The target was an ankyrin repeat family protein from Amygdaloideae.

Target sequence: MATDLEDEHIVEELVQLMSEEDLELKDNEGWTALALAAQRGNIKMVECMVRKSKKILSIPTEEENMTPILHASINEHWDVVDYLYSVTPLQDLMPEKGPYGATLLRNFIIGMKFGSLPSKI

Starting minibinder sequence: SPSRPFRLALEIAEELLSGRLSPEEADEILDDAREALEEAEDDEADEEEIEELSFVIRIVQLMVKRRQ

Predicted complex (target, then binder):
């Protein structure tokens, strides 16, 4: 219990020290901080970053060309996917390029939210 | 969950922003952390701890990179 509370405070403080420019920057492998947190499933860090900047929701990783919500979905971090879906306008989740990225993710989210739907949406 | 890697990341970030730690000194700390990560991999250390350390190193790298 005390350790879990300390972890949440430490994560919040770390993100508070990051500027919006820090959040938009890609590391040497082409990843933003939000994409790293989403891939990892760190929901608290994801929430803290998104509260600071909405622009980062749509910044894809360079090599994969995948936005943070797709990284979370592929790694089955459904709490992160649910949160990111709730804060991102649908237009931004479904870029007009690439027929598989946003459309596949949208179908994934719909299937996950309904849970027991076997076949049709 | 592992608070030590996040505590280290926070300490580096705070020292960097206060000016008590230069970006060059932060790079040196990150090199030490990377060496520790390599040793942990060689010793078959806990995969979760390795992933957490790798994650926090990359977060701090973004802050250092922007300030170099």
């Amino acid at each position: 219990m005390a350790t879990d509370l300390e972890d949440e405070h430490i994560v919040e403080e770390l993100v508070q020290l990051m500027s919006e420019e820090d959040l938009e920057l890609k590391d040497n492998e082409g990843w933003t901080a939000l994409a790293l947190a989403a891939q990892r499933g760190n929901i608290k860090m994801v929430e803290c970053m998104v509260r600071k900047s909405k622009k980062i929701l749509s910044i894809p990783t360079e090599e994969e060309n995948m936005t943070p919500i797709l990284h979370a979905s592929i790694n089955e971090h459904w709490d992160v996917v649910d949160y990111l879906y709730s804060v991102t306008p649908l237009q931004d989740l479904m870029p007009e390029k690439g027929p598989y990225g946003a459309t596949l993710l949208r179908n994934f989210i719909i299937g996950m939210k309904f849970g027991s739907l076997p076949s049709k949406i | 969950s592992p608070s030590r890697p996040f505590r280290l990341a926070l300490e580096i970030a705070e020292e960097l922003l206060s000016g008590r730690l230069s970006p060059e000194e932060a790079d040196e700390i990150l090199d030490d952390a990377r060496e520790a990560l390599e040793e942990a991999e060689d010793d078959e250390a806990d995969e979760e701890e390795i992933e957490e350390l790798s994650f926090v190193i990359r977060i701090v790298q973004l802050m250092v990179k922007r300030r170099q």

No binding was measured for this work; all structures and effects are predictions.

In round 1, S1N, R7Y, I59F and L62V were together expected to weaken the complex greatly relative to the starting design, which remained the reference. Binder R7 had formed a salt bridge with target E6, I59 had rested against target M18 and A33, and L62 against target L25, K26, D27 and A33. The variant could not be placed reliably. Loss of the charge pair or crowding by phenylalanine may have contributed, but neither was tested alone.

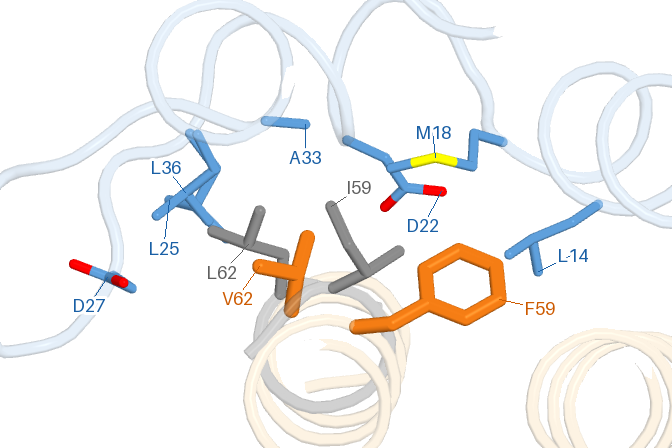
I59F and L62V overlaid on the reference pose, with old side chains gray, new ones orange, and target residues, including M18, L25 and A33, blue. Dashes in these pictures mark polar contacts in a single prediction; the text follows the consensus of the predictions, so the two can differ.

In round 2, the S1D, L10I, A13M and R67N variant was modelled as a much weaker binder. Binder L10 had lain against target I10, E13 and L14, and R67 had paired with target D22. No dependable binding geometry emerged. Asparagine cannot form a salt bridge, and methionine may have been too large where A13 had only grazed target L14 and L17.

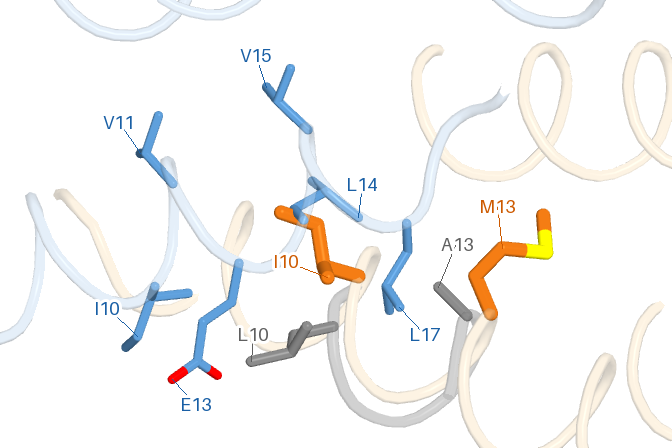
L10I and A13M overlaid on the reference pose, beside target I10, E13, L14 and L17.

For the R7L and L10M variant of round 3, binding was predicted to be worse. Binder L7 lost the salt bridge to target E6 and only brushed target I10, while M10 exchanged target I10 for L17. An unfavorable approach of binder E14 to target E13 also disappeared, apparently without making up for these losses.

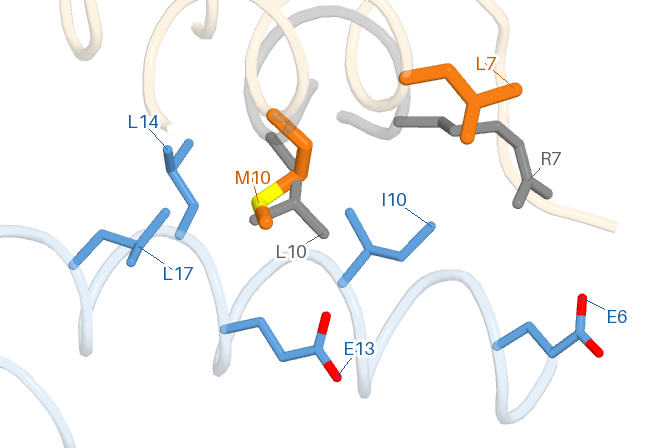
R7L and L10M beside target E6, I10, E13, L14 and L17.

Introduced alone in round 4, F55L produced a large loss in predicted binding. The phenylalanine had sat against target L36, A37, R40 and M45, and with leucine the binder's position became uncertain. In this sequence context, the smaller side chain may have covered too little of that largely nonpolar patch.

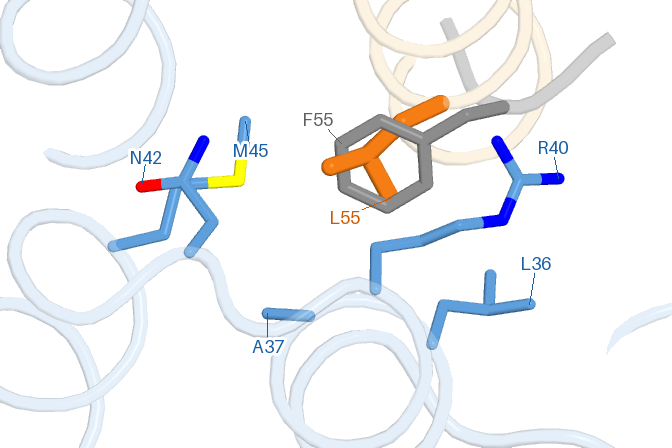
F55L among target L36, A37, R40, N42 and M45.

With L17Y, E51K, E52S and R58V in the sequence in round 5, computed affinity was far lower. Binder E51 and E52 had formed salt bridges with target R40, and R58 with target D27 and E29, while binder L17 had touched target L17. The variant found no convincing pose, plausibly because complementary charges were removed or reversed.

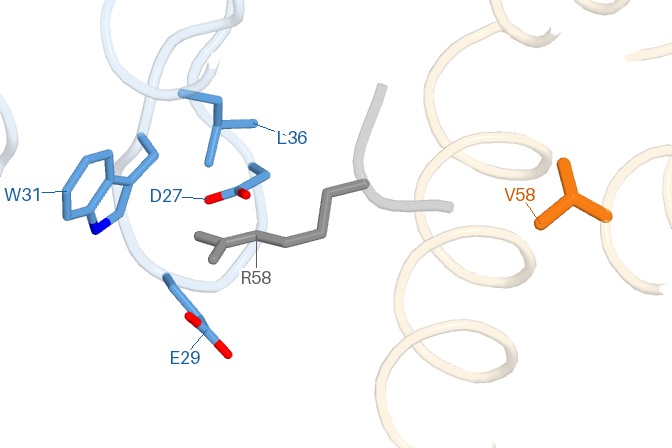
R58V overlaid on the reference pose, near target D27, E29, W31 and L36.

In round 6, L17V, V56I, L62I and R66N were expected to strengthen the complex, and this variant became the reference. Binder I56 reached target L14, whereas valine had made no lasting contact. I62 kept target L25, D27 and A33 and exchanged K26 for T32. N66 replaced the salt bridge to target D22 with a hydrogen bond, V17 only skimmed target L17, and binder M63 gained contact with target D22. A better nonpolar fit may explain the gain, although no single change can be credited.

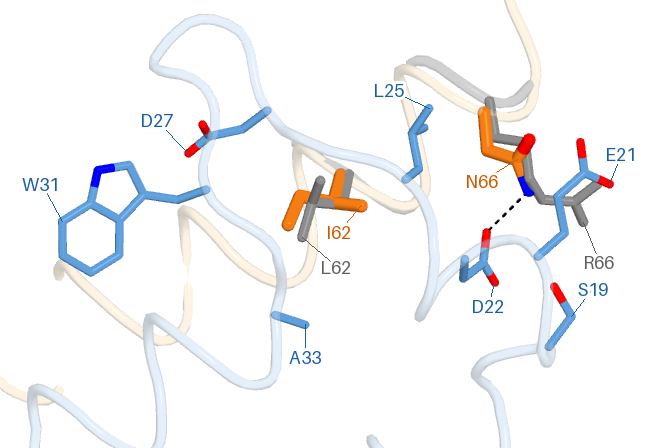
L62I and R66N beside target E21, D22, L25, D27 and A33.

The R58M and M63F variant of round 7 appeared in the model to be a far weaker binder. Binder R58 had paired with target D27 and E29, and M63 had nestled against target L17, M18 and D22. The new arrangement was unresolved. Methionine lacks arginine's charge, and a rigid ring may have fitted poorly in place of flexible M63.

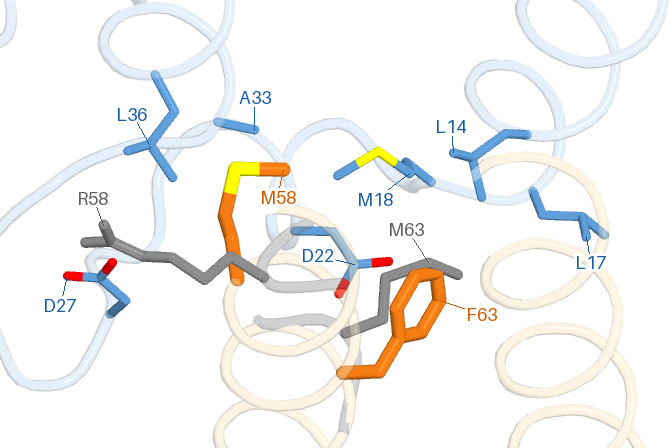
R58M and M63F with target L17, M18, D22, D27 and L36.

For E14M with N66Y, in round 8, the interface was predicted to bind far worse. Binder E14 had lain close to the like-charged target E13, and N66 had hydrogen-bonded to target D22 beside E21 and L25. No reliable complex was obtained. Since removing a repulsion should help, the bulky tyrosine seemed the likelier cause, though it was not isolated.

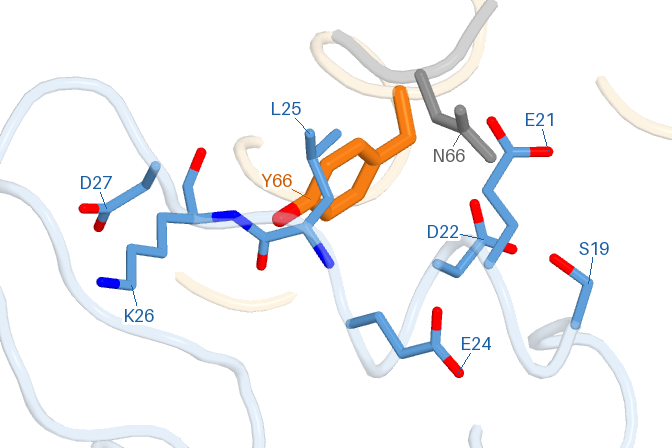
N66Y overlaid on the reference pose, near target E21, D22 and L25.

Introduced into the reference in round 9, E14R produced a gain in predicted binding and was carried forward. The glutamate had touched target L17 while facing the negative charge of target E13; arginine formed a salt bridge with that same E13. As this was the only change, turning repulsion into attraction was the probable explanation.

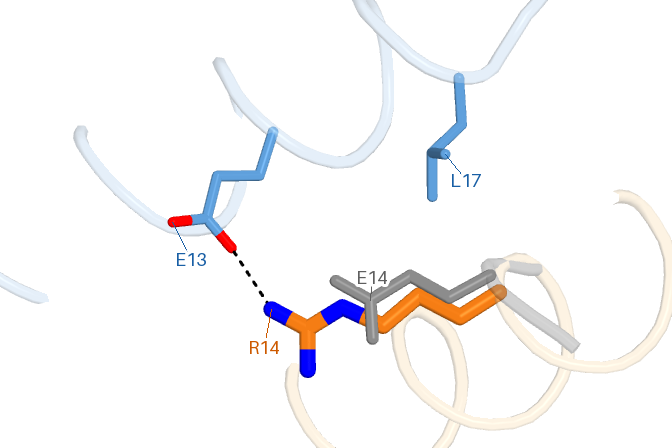
E14R beside target E13 and L17.

Once E48W, R58A, I62P and M63L were in place in round 10, expected affinity was much lower. Binder E48 had paired with target R40, and R58 with target D27 and E29, while I62 and M63 had covered the surface around target L25, A33 and M18. The binder could no longer be positioned with confidence. Besides the lost charges, proline, which lacks a backbone amide hydrogen, may have distorted the third helix within the interface.

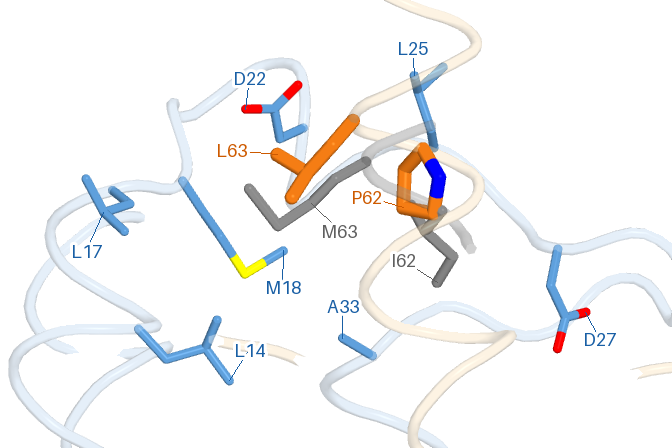
I62P and M63L with target L17, M18, D22, L25, D27 and A33.

In round 11, S3Y, E48H, E52D and R58V were expected to weaken the complex. Binder Y3 gained a hydrogen bond to target E6, but H48 and D52 no longer engaged target R40, and E51 traded its salt bridge with that residue for a backbone hydrogen bond. V58 touched target D27 and L36 without arginine's salt bridges. Binder I59 also lost target L36, and I62 exchanged target L25 for D22. The loss of charge pairing probably outweighed the new contacts.

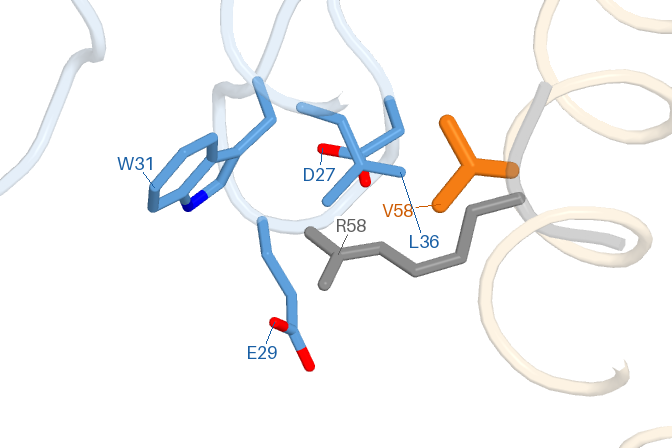
R58V beside target D27, E29, W31 and L36.

The E48Y and R58I variant of round 12 was modelled as a much weaker binder. Binder Y48 made no persistent contact, and I58 scarcely reached target D27 and L36, so both positions lost their salt bridges. The unchanged E51 and E52 also lost theirs with target R40, and L10 left target I10, suggesting that the interface had loosened well beyond the altered sites.

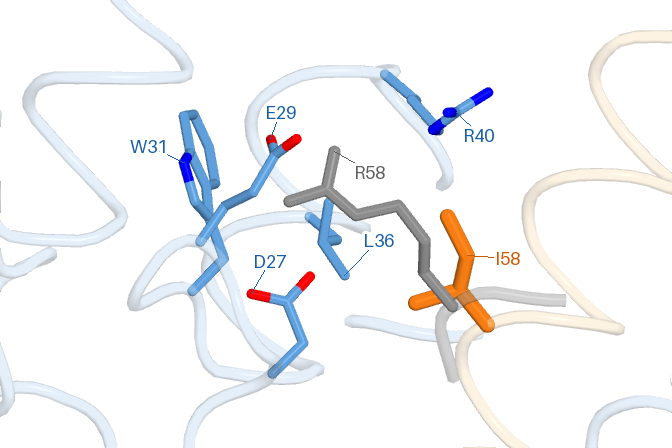
R58I with target D27, E29, W31, L36 and R40.

For the S3K and E51F variant of round 13, predicted binding was about the same, and the reference was kept. Binder K3 lay against target D7, which serine had hardly reached. F51 leaned on target R40 in place of a salt bridge, and I59 lost target L36. The new packing may have offset these losses.

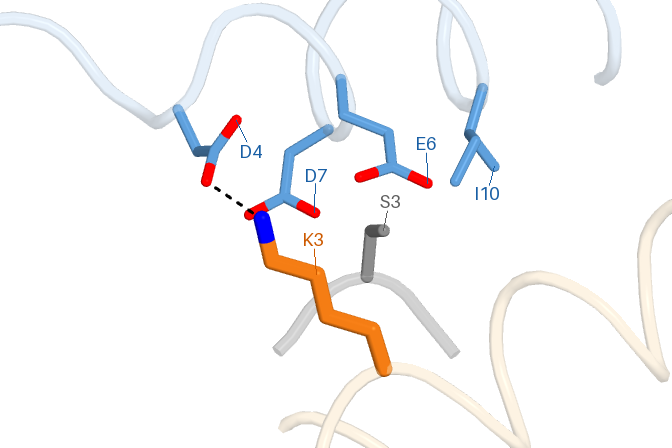
S3K near target D4, E6, D7 and I10.

Introduced together in round 14, R14L, E52D, F55H and R58Y produced a large loss in computed binding. The changes removed the arginines that had paired with target E13, D27 and E29, shortened a partner of target R40, and put a more polar ring at the position facing target L36, A37 and M45. Without a trustworthy pose, their contributions could not be separated.

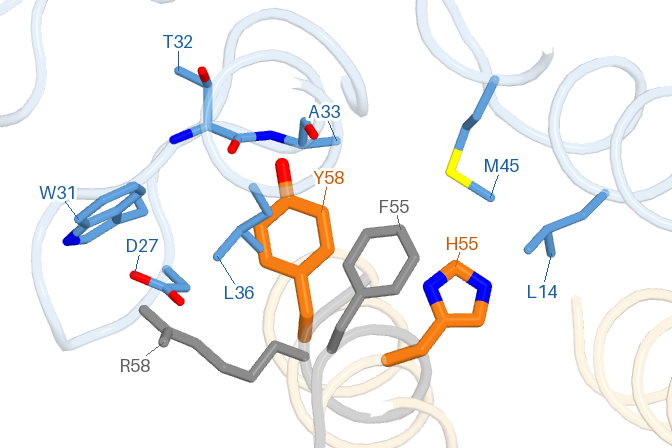
F55H and R58Y overlaid on the reference pose, near target D27, W31, L36 and M45.

With E52L and F55L in the sequence in round 15, predicted affinity was essentially unchanged, and neither was retained. Binder L52 touched target D7 instead of pairing with target R40, while L55 kept target L36, A37, R40 and M45 but not N42. Elsewhere, binder S3 gained a hydrogen bond to target E6 and R14 reached target L17, whereas I59 lost target L36 and E51 held target R40 by a backbone hydrogen bond instead of a salt bridge. The contrast with round 4 suggested that tolerance of L55 depended on the surrounding sequence.

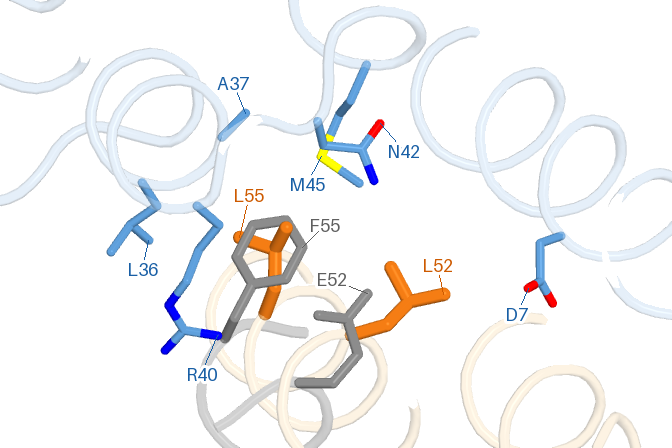
E52L and F55L with target D7, L36, A37, R40 and M45.

In round 16, E48D and I56P were expected to strengthen the complex, and both entered the reference. The shorter binder D48 kept the salt bridge with target R40 and added a backbone hydrogen bond to it, which may have helped. P56 gave up isoleucine's contact with target L14. Proline usually disfavors a helix, and the contacts did not show whether it contributed or was merely tolerated.

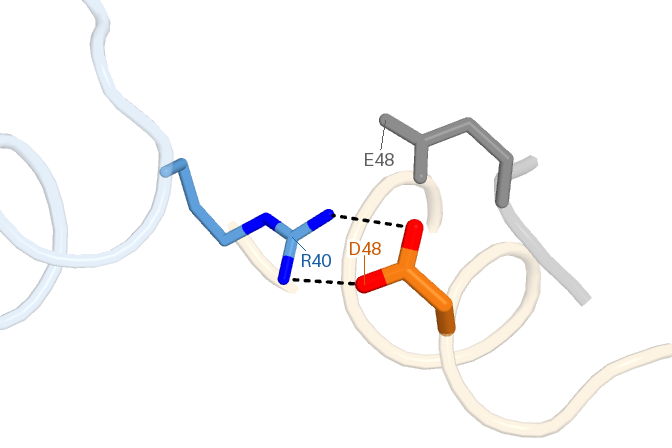
E48D beside target R40, with the previous binder overlaid on the new pose.

The S3Q variant of round 17 was modelled as binding about as well as the reference and was not adopted. Binder S3 had only grazed target D7, whereas glutamine lay against it and formed a hydrogen bond. Such a bond from a terminal loop may gain little over bonding to water.

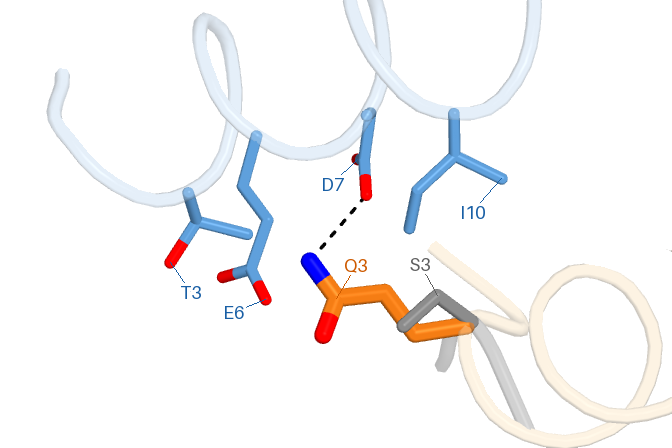
S3Q near target T3, E6, D7 and I10.

For F6S with F55L, in round 18, the interface was predicted to bind much as before, and the reference stood. Binder F6 had rested on target I10 and M45, while S6 kept only a glancing contact with target I10. L55 preserved the contacts with target L36, A37, R40, N42 and M45. Binder K65 gained contact with target L25, and R34 lost a salt bridge with target E29. The rest of the interface apparently sufficed without either ring.

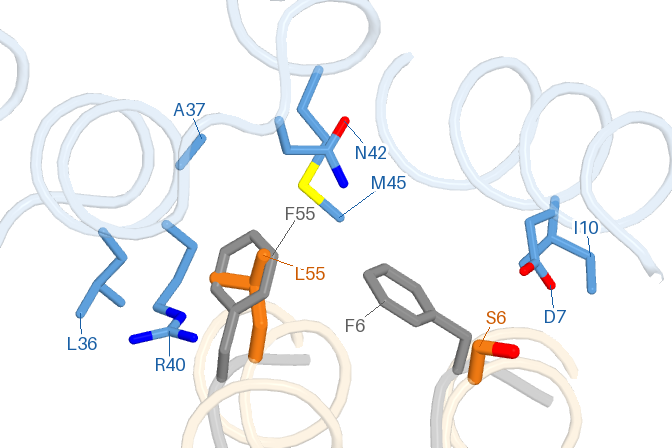
F6S and F55L with target I10, L36, A37, R40 and M45.

The best design overall was that of round 16, which was predicted to bind far better than the start, with a confidently modelled interface. It carried E14R, L17V, E48D, V56P (by way of isoleucine), L62I and R66N.

Final sequence: SPSRPFRLALEIARELVSGRLSPEEADEILDDAREALEEAEDDEADEDEIEELSFPIRIVQIMVKNRQ

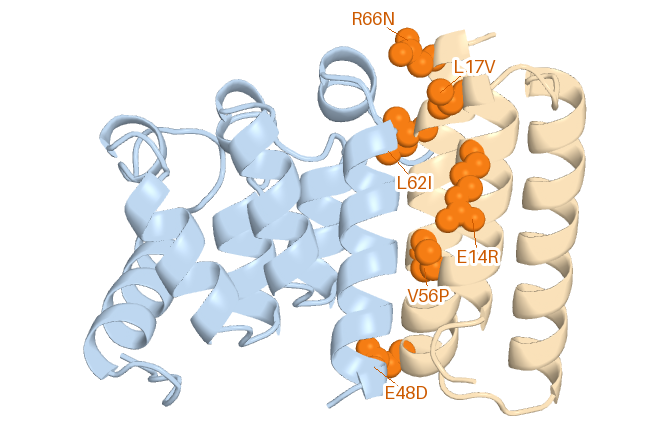
The final complex, with the target pale blue, the binder pale orange and side chains that differ from the start as orange spheres.

Taken together, the predictions favored a nonpolar face on the binder's first and third helices, bordered by charges complementary to the target. Binder L10, F55, I59, I62 and M63 formed that face, covering target residues including I10, L14, M18, L25, A33, L36 and M45. Phenylalanine was the safer choice at position 55, since leucine was tolerated only in later backgrounds and alongside other changes.

Among the charges, the clearest preference was for arginine at binder position 14, opposite target E13. Arginine at 58, facing target D27 and E29, also appeared important: every variant lacking it fared worse, although it was never replaced alone. Acidic residues at 48, 51 and 52 suited target R40, with some latitude at 51 and 52. Binder N66 and R67 supplied polar partners for target D22, and K65 for target N28 and the K26 backbone.

The predictions argued against an acid opposite target E13 and against removing several salt bridges at once. Less certainly, because these changes came in combinations, they disfavored aromatic residues at binder positions 59, 63 and 66, proline at 62 and loss of R7. Added contacts from position 3 brought no evident benefit.